The surface this binder covers is mostly helical, with a hydrophobic patch of leucine, isoleucine, valine and tryptophan bordered by charged side chains and loops. It belongs to an anti-sigma regulatory factor from Treponema primitia, possibly just one domain of that protein.

Target sequence: MAIVYDSELCLPASLESLDTVMDWVTKKMDHEQCPRKIQNHVAVVTEELFVNICHYAYAAGVGQAVIRLAFKDHSIYMQFEDSGIPFNPLEHSAPDIKVGIEDQQIGGLGIHIVRKWMDSVSYERTGEKNILTLRKSTNPAAEQPGLVVL

The starting design, a 66-residue minibinder: NEEEEEEEEEIREELKDLKLMRQYLKEMLEEYKKSGDPASKRTIKKIKILLEMIEEDIEEYEEALQ

The predicted pose of the binder on its target:
Amino acid sequence: MAIVYDSELCLPASLESLDTVMDWVTKKMDHEQCPRKIQNHVAVVTEELFVNICHYAYAAGVGQAVIRLAFKDHSIYMQFEDSGIPFNPLEHSAPDIKVGIEDQQIGGLGIHIVRKWMDSVSYERTGEKNILTLRKSTNPAAEQPGLVVL
Amino acid sequence: NEEEEEEEEEIREELKDLKLMRQYLKEMLEEYKKSGDPASKRTIKKIKILLEMIEEDIEEYEEALQ
């Protein structure tokens, strides 16, 4: 079943847009009263994925990024869309531990965090667009498998 | 008892991963602080938040092993 998104934000894929993206996502999660730990995880993931679009989708210029949100069935659904070159961020290896500050990113750790904290992540290239779709349960108990709860 | 051992092994693997992430981020934080570059301000704040979140997860997993 396809997800019907509640809201959409379309803006330039540039770091100048980052604060607007983060404010928008945070306000939506606050309005839906998502647990604080889940809000923190989603915020980090949002920043990593939006920054990836800014860095890799549009080599010579500035294109658009579209971010969609839905809150349904105790889950947050997110979608990131760009019309840049084909780029699947999920194909990166697990991060090597190394030291470097030549880039404002956290190295290769970003996609590892996305996979660790989101319940599902999928990539599709269709219609000349990169589409990344994510889901996160808003039930904190389901987030940490193997945790013994009494 | 095999199910219990499998759960503990998953928790230990997760703890190992979290502790490696913690060390990596601590080293990164020190490098950004040493550079003194004002452009690093947002990244430093992000790393501090990540470390806080990872410490919380480590505590939860360590409690689960007791």

All structures and binding effects here are model predictions, so experiments might show something different.

The binder's first helix lies along target Leu109, His112, Ile113 and Lys116. Its second crosses target Val44 and Trp117, with salt bridges to Lys37, Glu47 and Glu48. Each candidate is compared with the parent, the best design so far, and every replacement is in the binder.

We begin with M28E, T43S and K46H. Met28 rests against target Ile106, Thr43 grazes Gln104, and Lys46 pairs with Glu47 and Glu48. Modeled together, the replacements appear to impair binding severely. No reliable bound structure emerges. Histidine, shorter than lysine and mostly neutral, may be a poor partner for the glutamates.

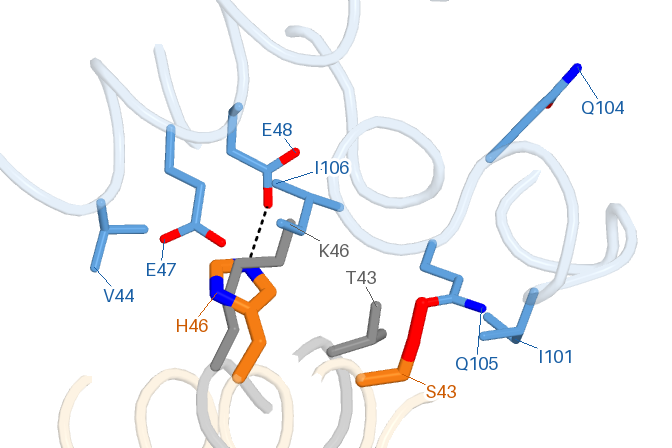
K46H and T43S near target Glu47, Glu48 and Gln104, with old side chains gray, new ones orange and target residues blue. Throughout, dashed lines are the polar contacts of just the one model drawn; a bond that most other predictions lack is treated as absent in the text.

Next come L18D, M53L and I54L. Binder Leu18 leans on target Lys116, Met53 spans Asn40, His41, Val44 and Trp117, and Ile54 has no lasting contact. Per the model, the set probably lowers affinity. Asp18 gains a salt bridge to Lys116 and Leu54 brushes Lys116 and Trp117, but Leu53 misses His41 and Val44, and binder Asp17 loses its hydrogen bond to His112. The new charge pair may not repay these losses.

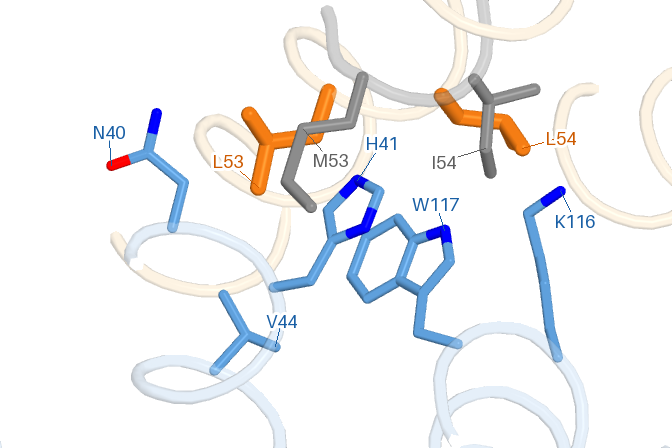
M53L and I54L beside target Asn40, His41, Val44 and Trp117.

Consider E13R with M21L. Glu13 makes no regular contact, while Met21 nestles among target Leu109, His112, Ile113 and Lys116. Built into the parent, the pair is predicted to loosen binding greatly. The model cannot place this binder with confidence. Branched leucine may fit poorly where the longer, more flexible methionine lies.

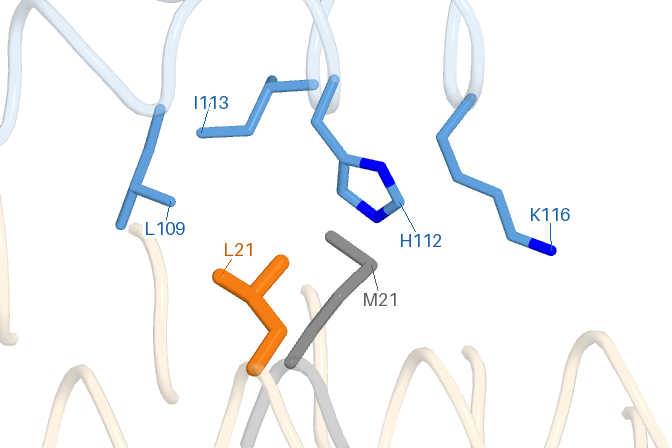
M21L among target Leu109, His112, Ile113 and Lys116.

Now take E13R, M28E and A64Q. Of the old residues, only Met28 engages the target, at Ile106. With these replacements, the complex is expected to form more readily, and this candidate becomes the parent. Arg13 and Glu28 find no partner, but Gln64 hydrogen-bonds to the backbone of target Pro145. The binder also repositions, bringing Met21 and Ile54 against Trp117. Either gain could explain the result, and evidently neither E13R nor M28E is always harmful.

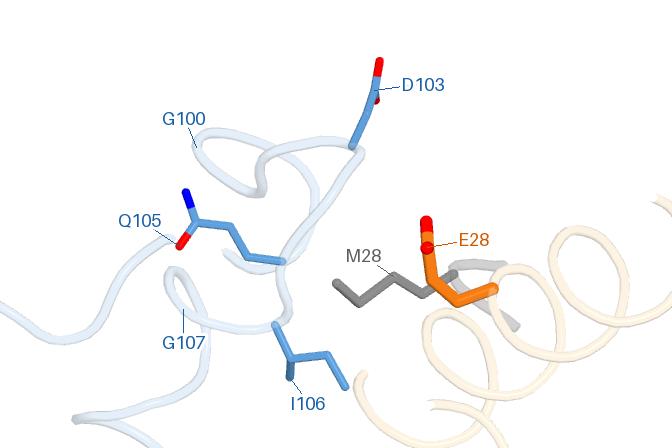
M28E near target Gln105 and Ile106.

In D17M, E28I and Y61M, only Asp17 has established partners: a hydrogen bond to target His112 and a salt bridge to Lys116. The modeled combination appears to weaken binding drastically. It yields no trustworthy complex, plausibly because methionine can replace neither polar interaction.

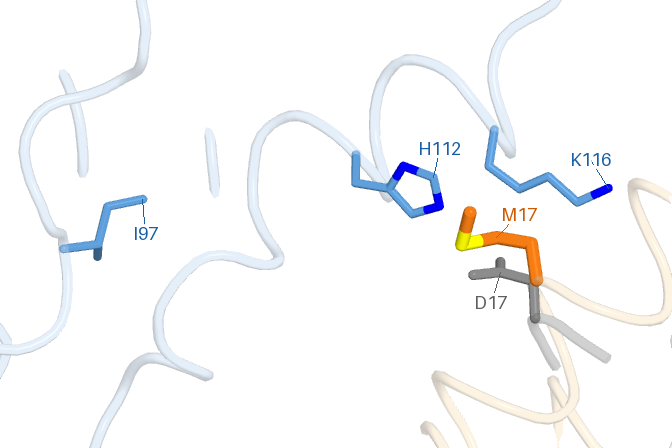
D17M beside target His112 and Lys116.

L20Q and K46R alter a leucine that skims target Ile97 and the lysine paired with Glu48. According to the model, affinity probably falls. Gln20 is left unpartnered, while Arg46 bridges both Glu47 and Glu48. However, the binder moves, and its Met21 and Ile54 leave Trp117. That hydrophobic contact may be worth more than the added salt bridge.

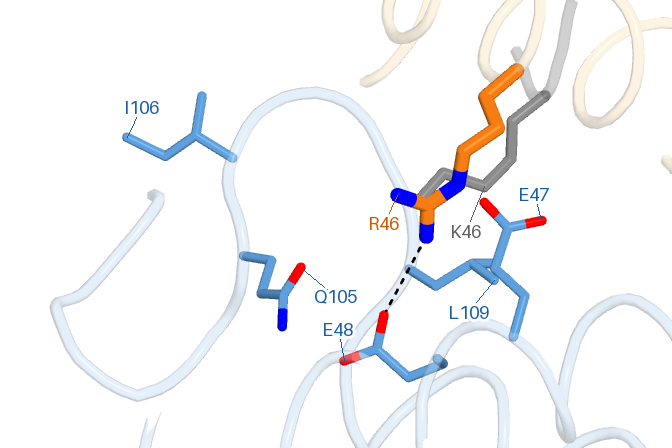
K46R near target Glu47 and Glu48.

The next candidate carries L25A, E56M and Y61F. Leu25 sits against target Leu109, Glu56 grazes Lys37, and Tyr61 holds no partner. Introduced into the parent, the replacements loosen predicted binding. None of the new side chains keeps a contact, and the displaced binder loses its Met21 and Ile54 contacts with Trp117 and its Leu50 contact with Val44. Alanine may be too small to support the helix at Leu109.

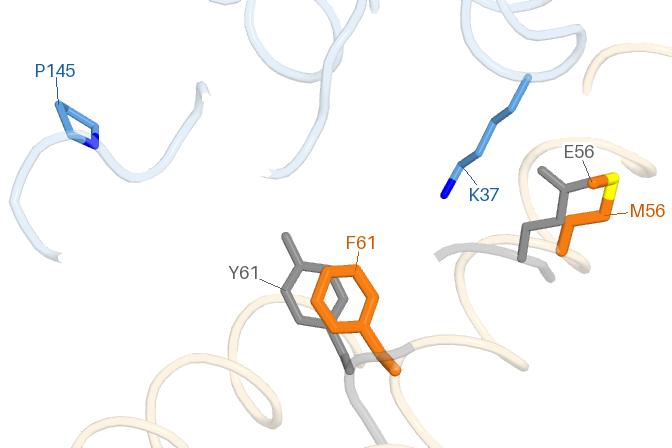
Y61F and E56M near target Lys37 and Pro145.

D17Y, L18N and K46M replace the aspartate linked to target His112 and Lys116, the leucine against Lys116, and the lysine paired with Glu48. Upon these changes, the complex is predicted to form far less readily. No dependable arrangement is found. Removing complementary charges from both helices is a likely cause.

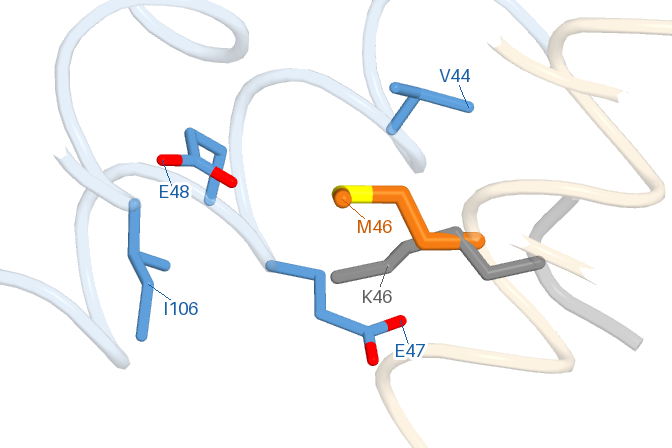
K46M near target Val44, Glu47 and Glu48.

E27T, E31F and Y61F all concern residues without persistent target contacts. In the model, this set appears to enhance binding, and it becomes the parent. Thr27 and Phe31 stay free, but Phe61 settles against target Pro145, and binder Arg42 comes to rest on Glu47. Aromatic rings stack well on proline, which may help here. Yet Y61F made no such contact alongside L25A and E56M, so its value probably depends on how the binder sits.

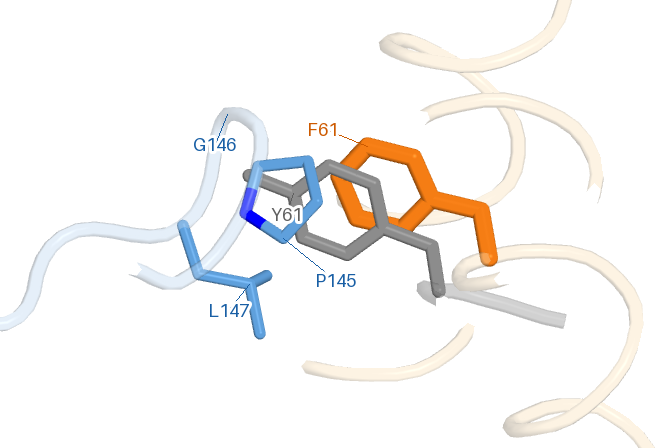
Y61F beside target Pro145, Gly146 and Leu147.

Turn to M21L, K26E and L50I. Met21 now touches target His112, Lys116 and Trp117, Lys26 is unengaged, and Leu50 covers Val44, Ile113 and Trp117. Per the model, affinity probably drops steeply. The binder's placement becomes uncertain. Both hydrophobic replacements keep the chemistry but change the shape, which this patch may not tolerate.

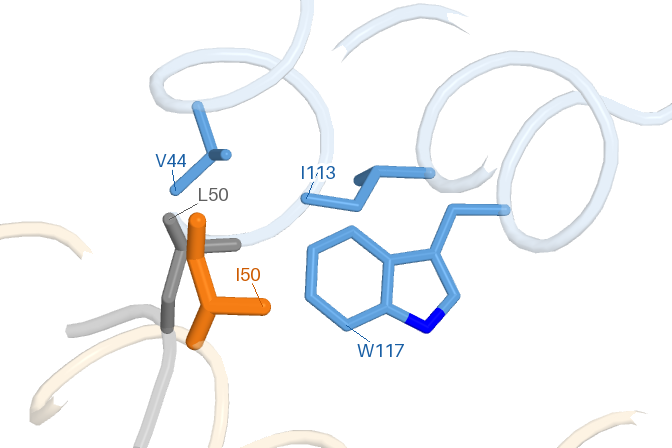
L50I among target Val44, Ile113 and Trp117.

L25M and Y32F change the leucine against target Leu109 and a tyrosine with no stable partner in this parent. Engineered in, the pair tightens computed binding and is carried forward. Met25 only brushes Leu109 and Phe32 stays free. Elsewhere, binder Leu18 reaches Trp117 while Leu50 loses Val44. Fuller coverage of the tryptophan may help, though the contacts give no clear explanation.

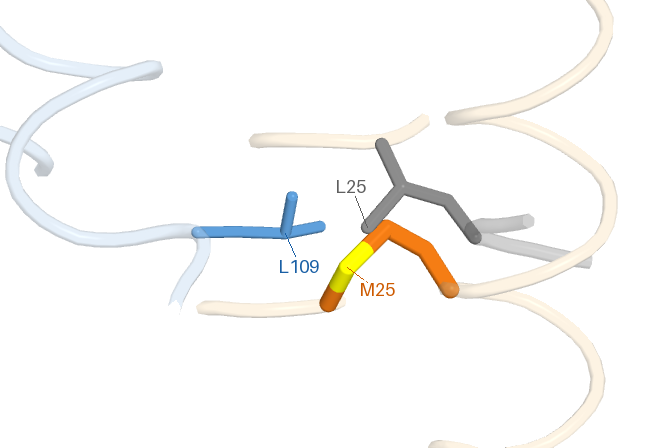
L25M beside target Leu109.

K46Q and E60D involve two salt bridges. Lys46 lies along target Val44, Glu47 and Glu48, pairing with the last, and Glu60 pairs with Lys37 while touching Pro145. With both replaced, the complex is expected to form much less readily. The model settles on no convincing structure. Glutamine lacks the charge, and aspartate may lack the reach.

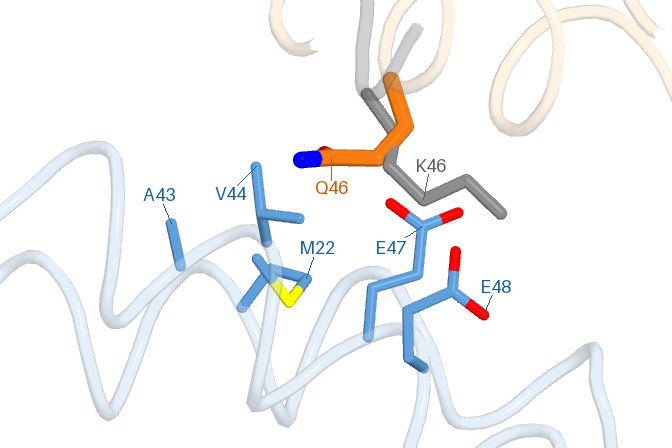
K46Q near target Val44, Glu47 and Glu48.

Take L20P, I54L and E60R. Leu20 is now unpartnered, Ile54 touches target Trp117, and Glu60 meets Lys37 and Pro145. As modeled, the set appears to impair binding heavily. Leu54 retains Trp117, but Pro20 and Arg60 hold nothing, and the binder slips. Proline tends to disrupt helices and arginine should repel Lys37, so either could be responsible.

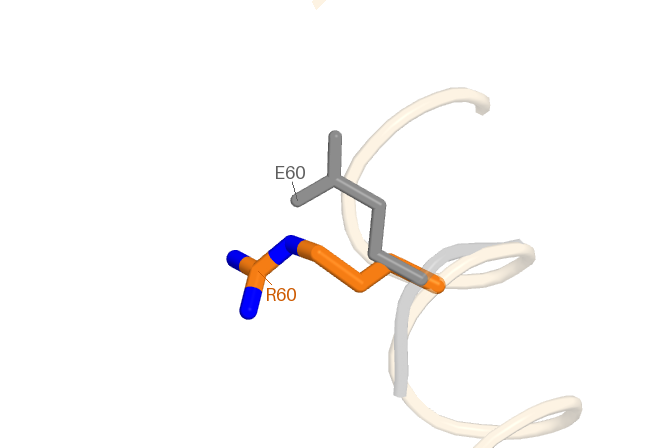
E60R, with the old binder laid onto the new pose and no target residue close enough to draw.

Among E10V, L18F and L20I, Glu10 grazes target Leu147, binder Leu18 touches Lys116 and Trp117, and Leu20 is free. The model suggests that affinity probably declines sharply. Val10 and Ile20 lack partners, and Phe18 keeps only Lys116. Despite new contacts elsewhere, the shifted binder loses its Asp17 and Met21 contacts with His112, and Met21 also leaves Lys116. The bulky ring may push the first helix out of place.

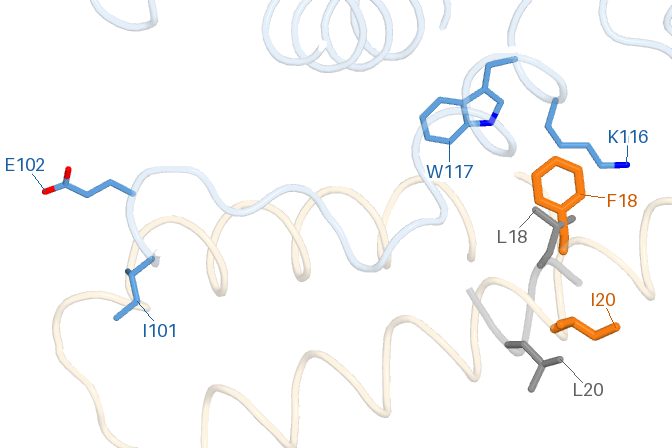
L18F and L20I near target Lys116 and Trp117.

M25A and I54L replace a methionine lightly touching target Leu109 and the isoleucine on Trp117. Placed in the parent, they are predicted to loosen binding greatly. Ala25 still skims Leu109, but Leu54 only brushes Trp117, and binder Leu18 and Met21 lose that ring as the binder moves. New contacts with target Ile101 and Ile113 apparently cannot compensate.

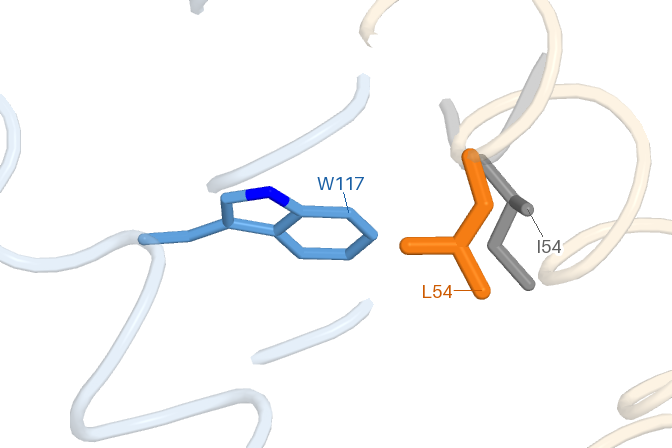
I54L beside target Trp117.

Now pair M21L with F32K. Met21 contacts target His112, Lys116 and Trp117, and Phe32 has no regular partner. After these replacements, the modeled complex forms less readily. Leu21 keeps only Trp117, Lys32 stays free, and binder Phe61 loses target Leu147. Leucine again seems unable to cover the area that methionine does.

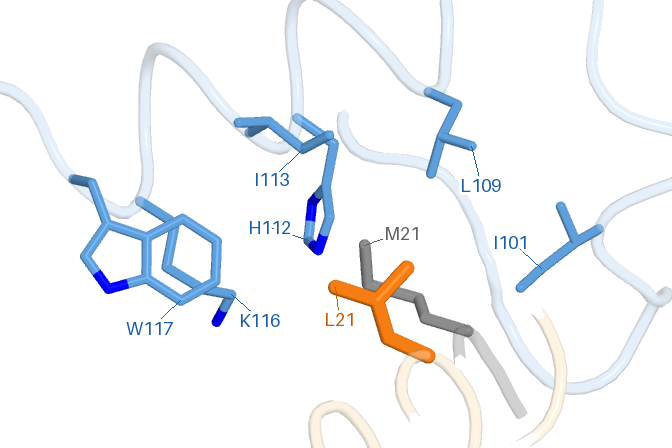
M21L near target His112, Lys116 and Trp117.

Consider E10A, K26E and K46H. Glu10 skims target Leu147, Lys26 is unengaged, and Lys46 lies along Val44, Glu47 and Glu48. Modeled together, they appear to damage binding severely. No credible complex results, as with every candidate that removes the positive charge at position 46, although none changes that position alone.

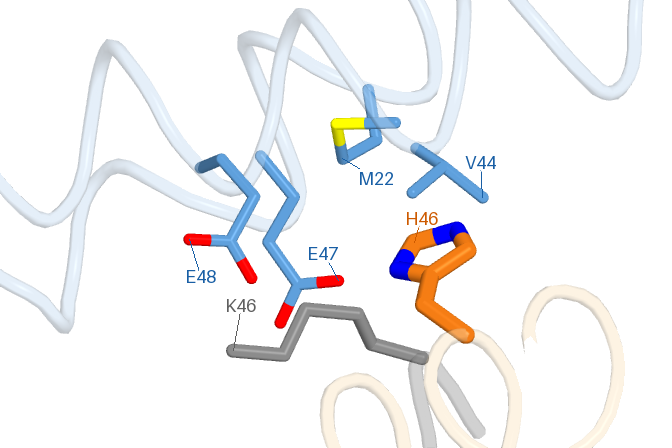
K46H near target Val44, Glu47 and Glu48.

The best design is therefore the parent established by L25M and Y32F, which also carries E13R, M28E, A64Q, E27T, E31F and Y61F. Its interface is confidently modeled, and it is predicted to bind far better than the starting design.

Final sequence: NEEEEEEEEEIRRELKDLKLMRQYMKTELEFFKKSGDPASKRTIKKIKILLEMIEEDIEEFEEQLQ

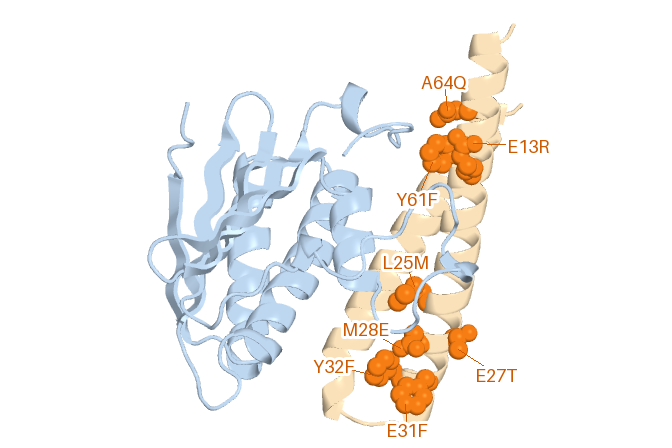
The final complex, with the target pale blue, the binder pale orange and side chains that differ from the start as orange spheres.

What does this target want? The predictions favor a hydrophobic cluster around its Trp117, supplied by binder Leu18, Met21, Leu50, Met53 and Ile54. Shape seems to matter, with methionine preferred at 21 and 53 and isoleucine at 54. Nearby, binder Tyr24 covers target Leu109, Ile49 meets Asn40 and Val44, and Phe61 lies against Pro145 and Leu147.

Around that cluster, the predictions favor complementary polar groups: binder Glu14 and Asp17 for target Lys116, Asp17 also for His112, Arg42 for Asp19, Lys46 for Glu48, Glu60 for Lys37, and Asp57 hydrogen-bonding to Trp117.

They argue against neutralizing binder positions 17 or 46, shortening or reversing the acid at 60, putting leucine at 21 or 54, shrinking 25 to alanine, and accepting a new salt bridge at the expense of hydrophobic contact with Trp117. Because replacements always come in groups, each of these preferences remains an inference.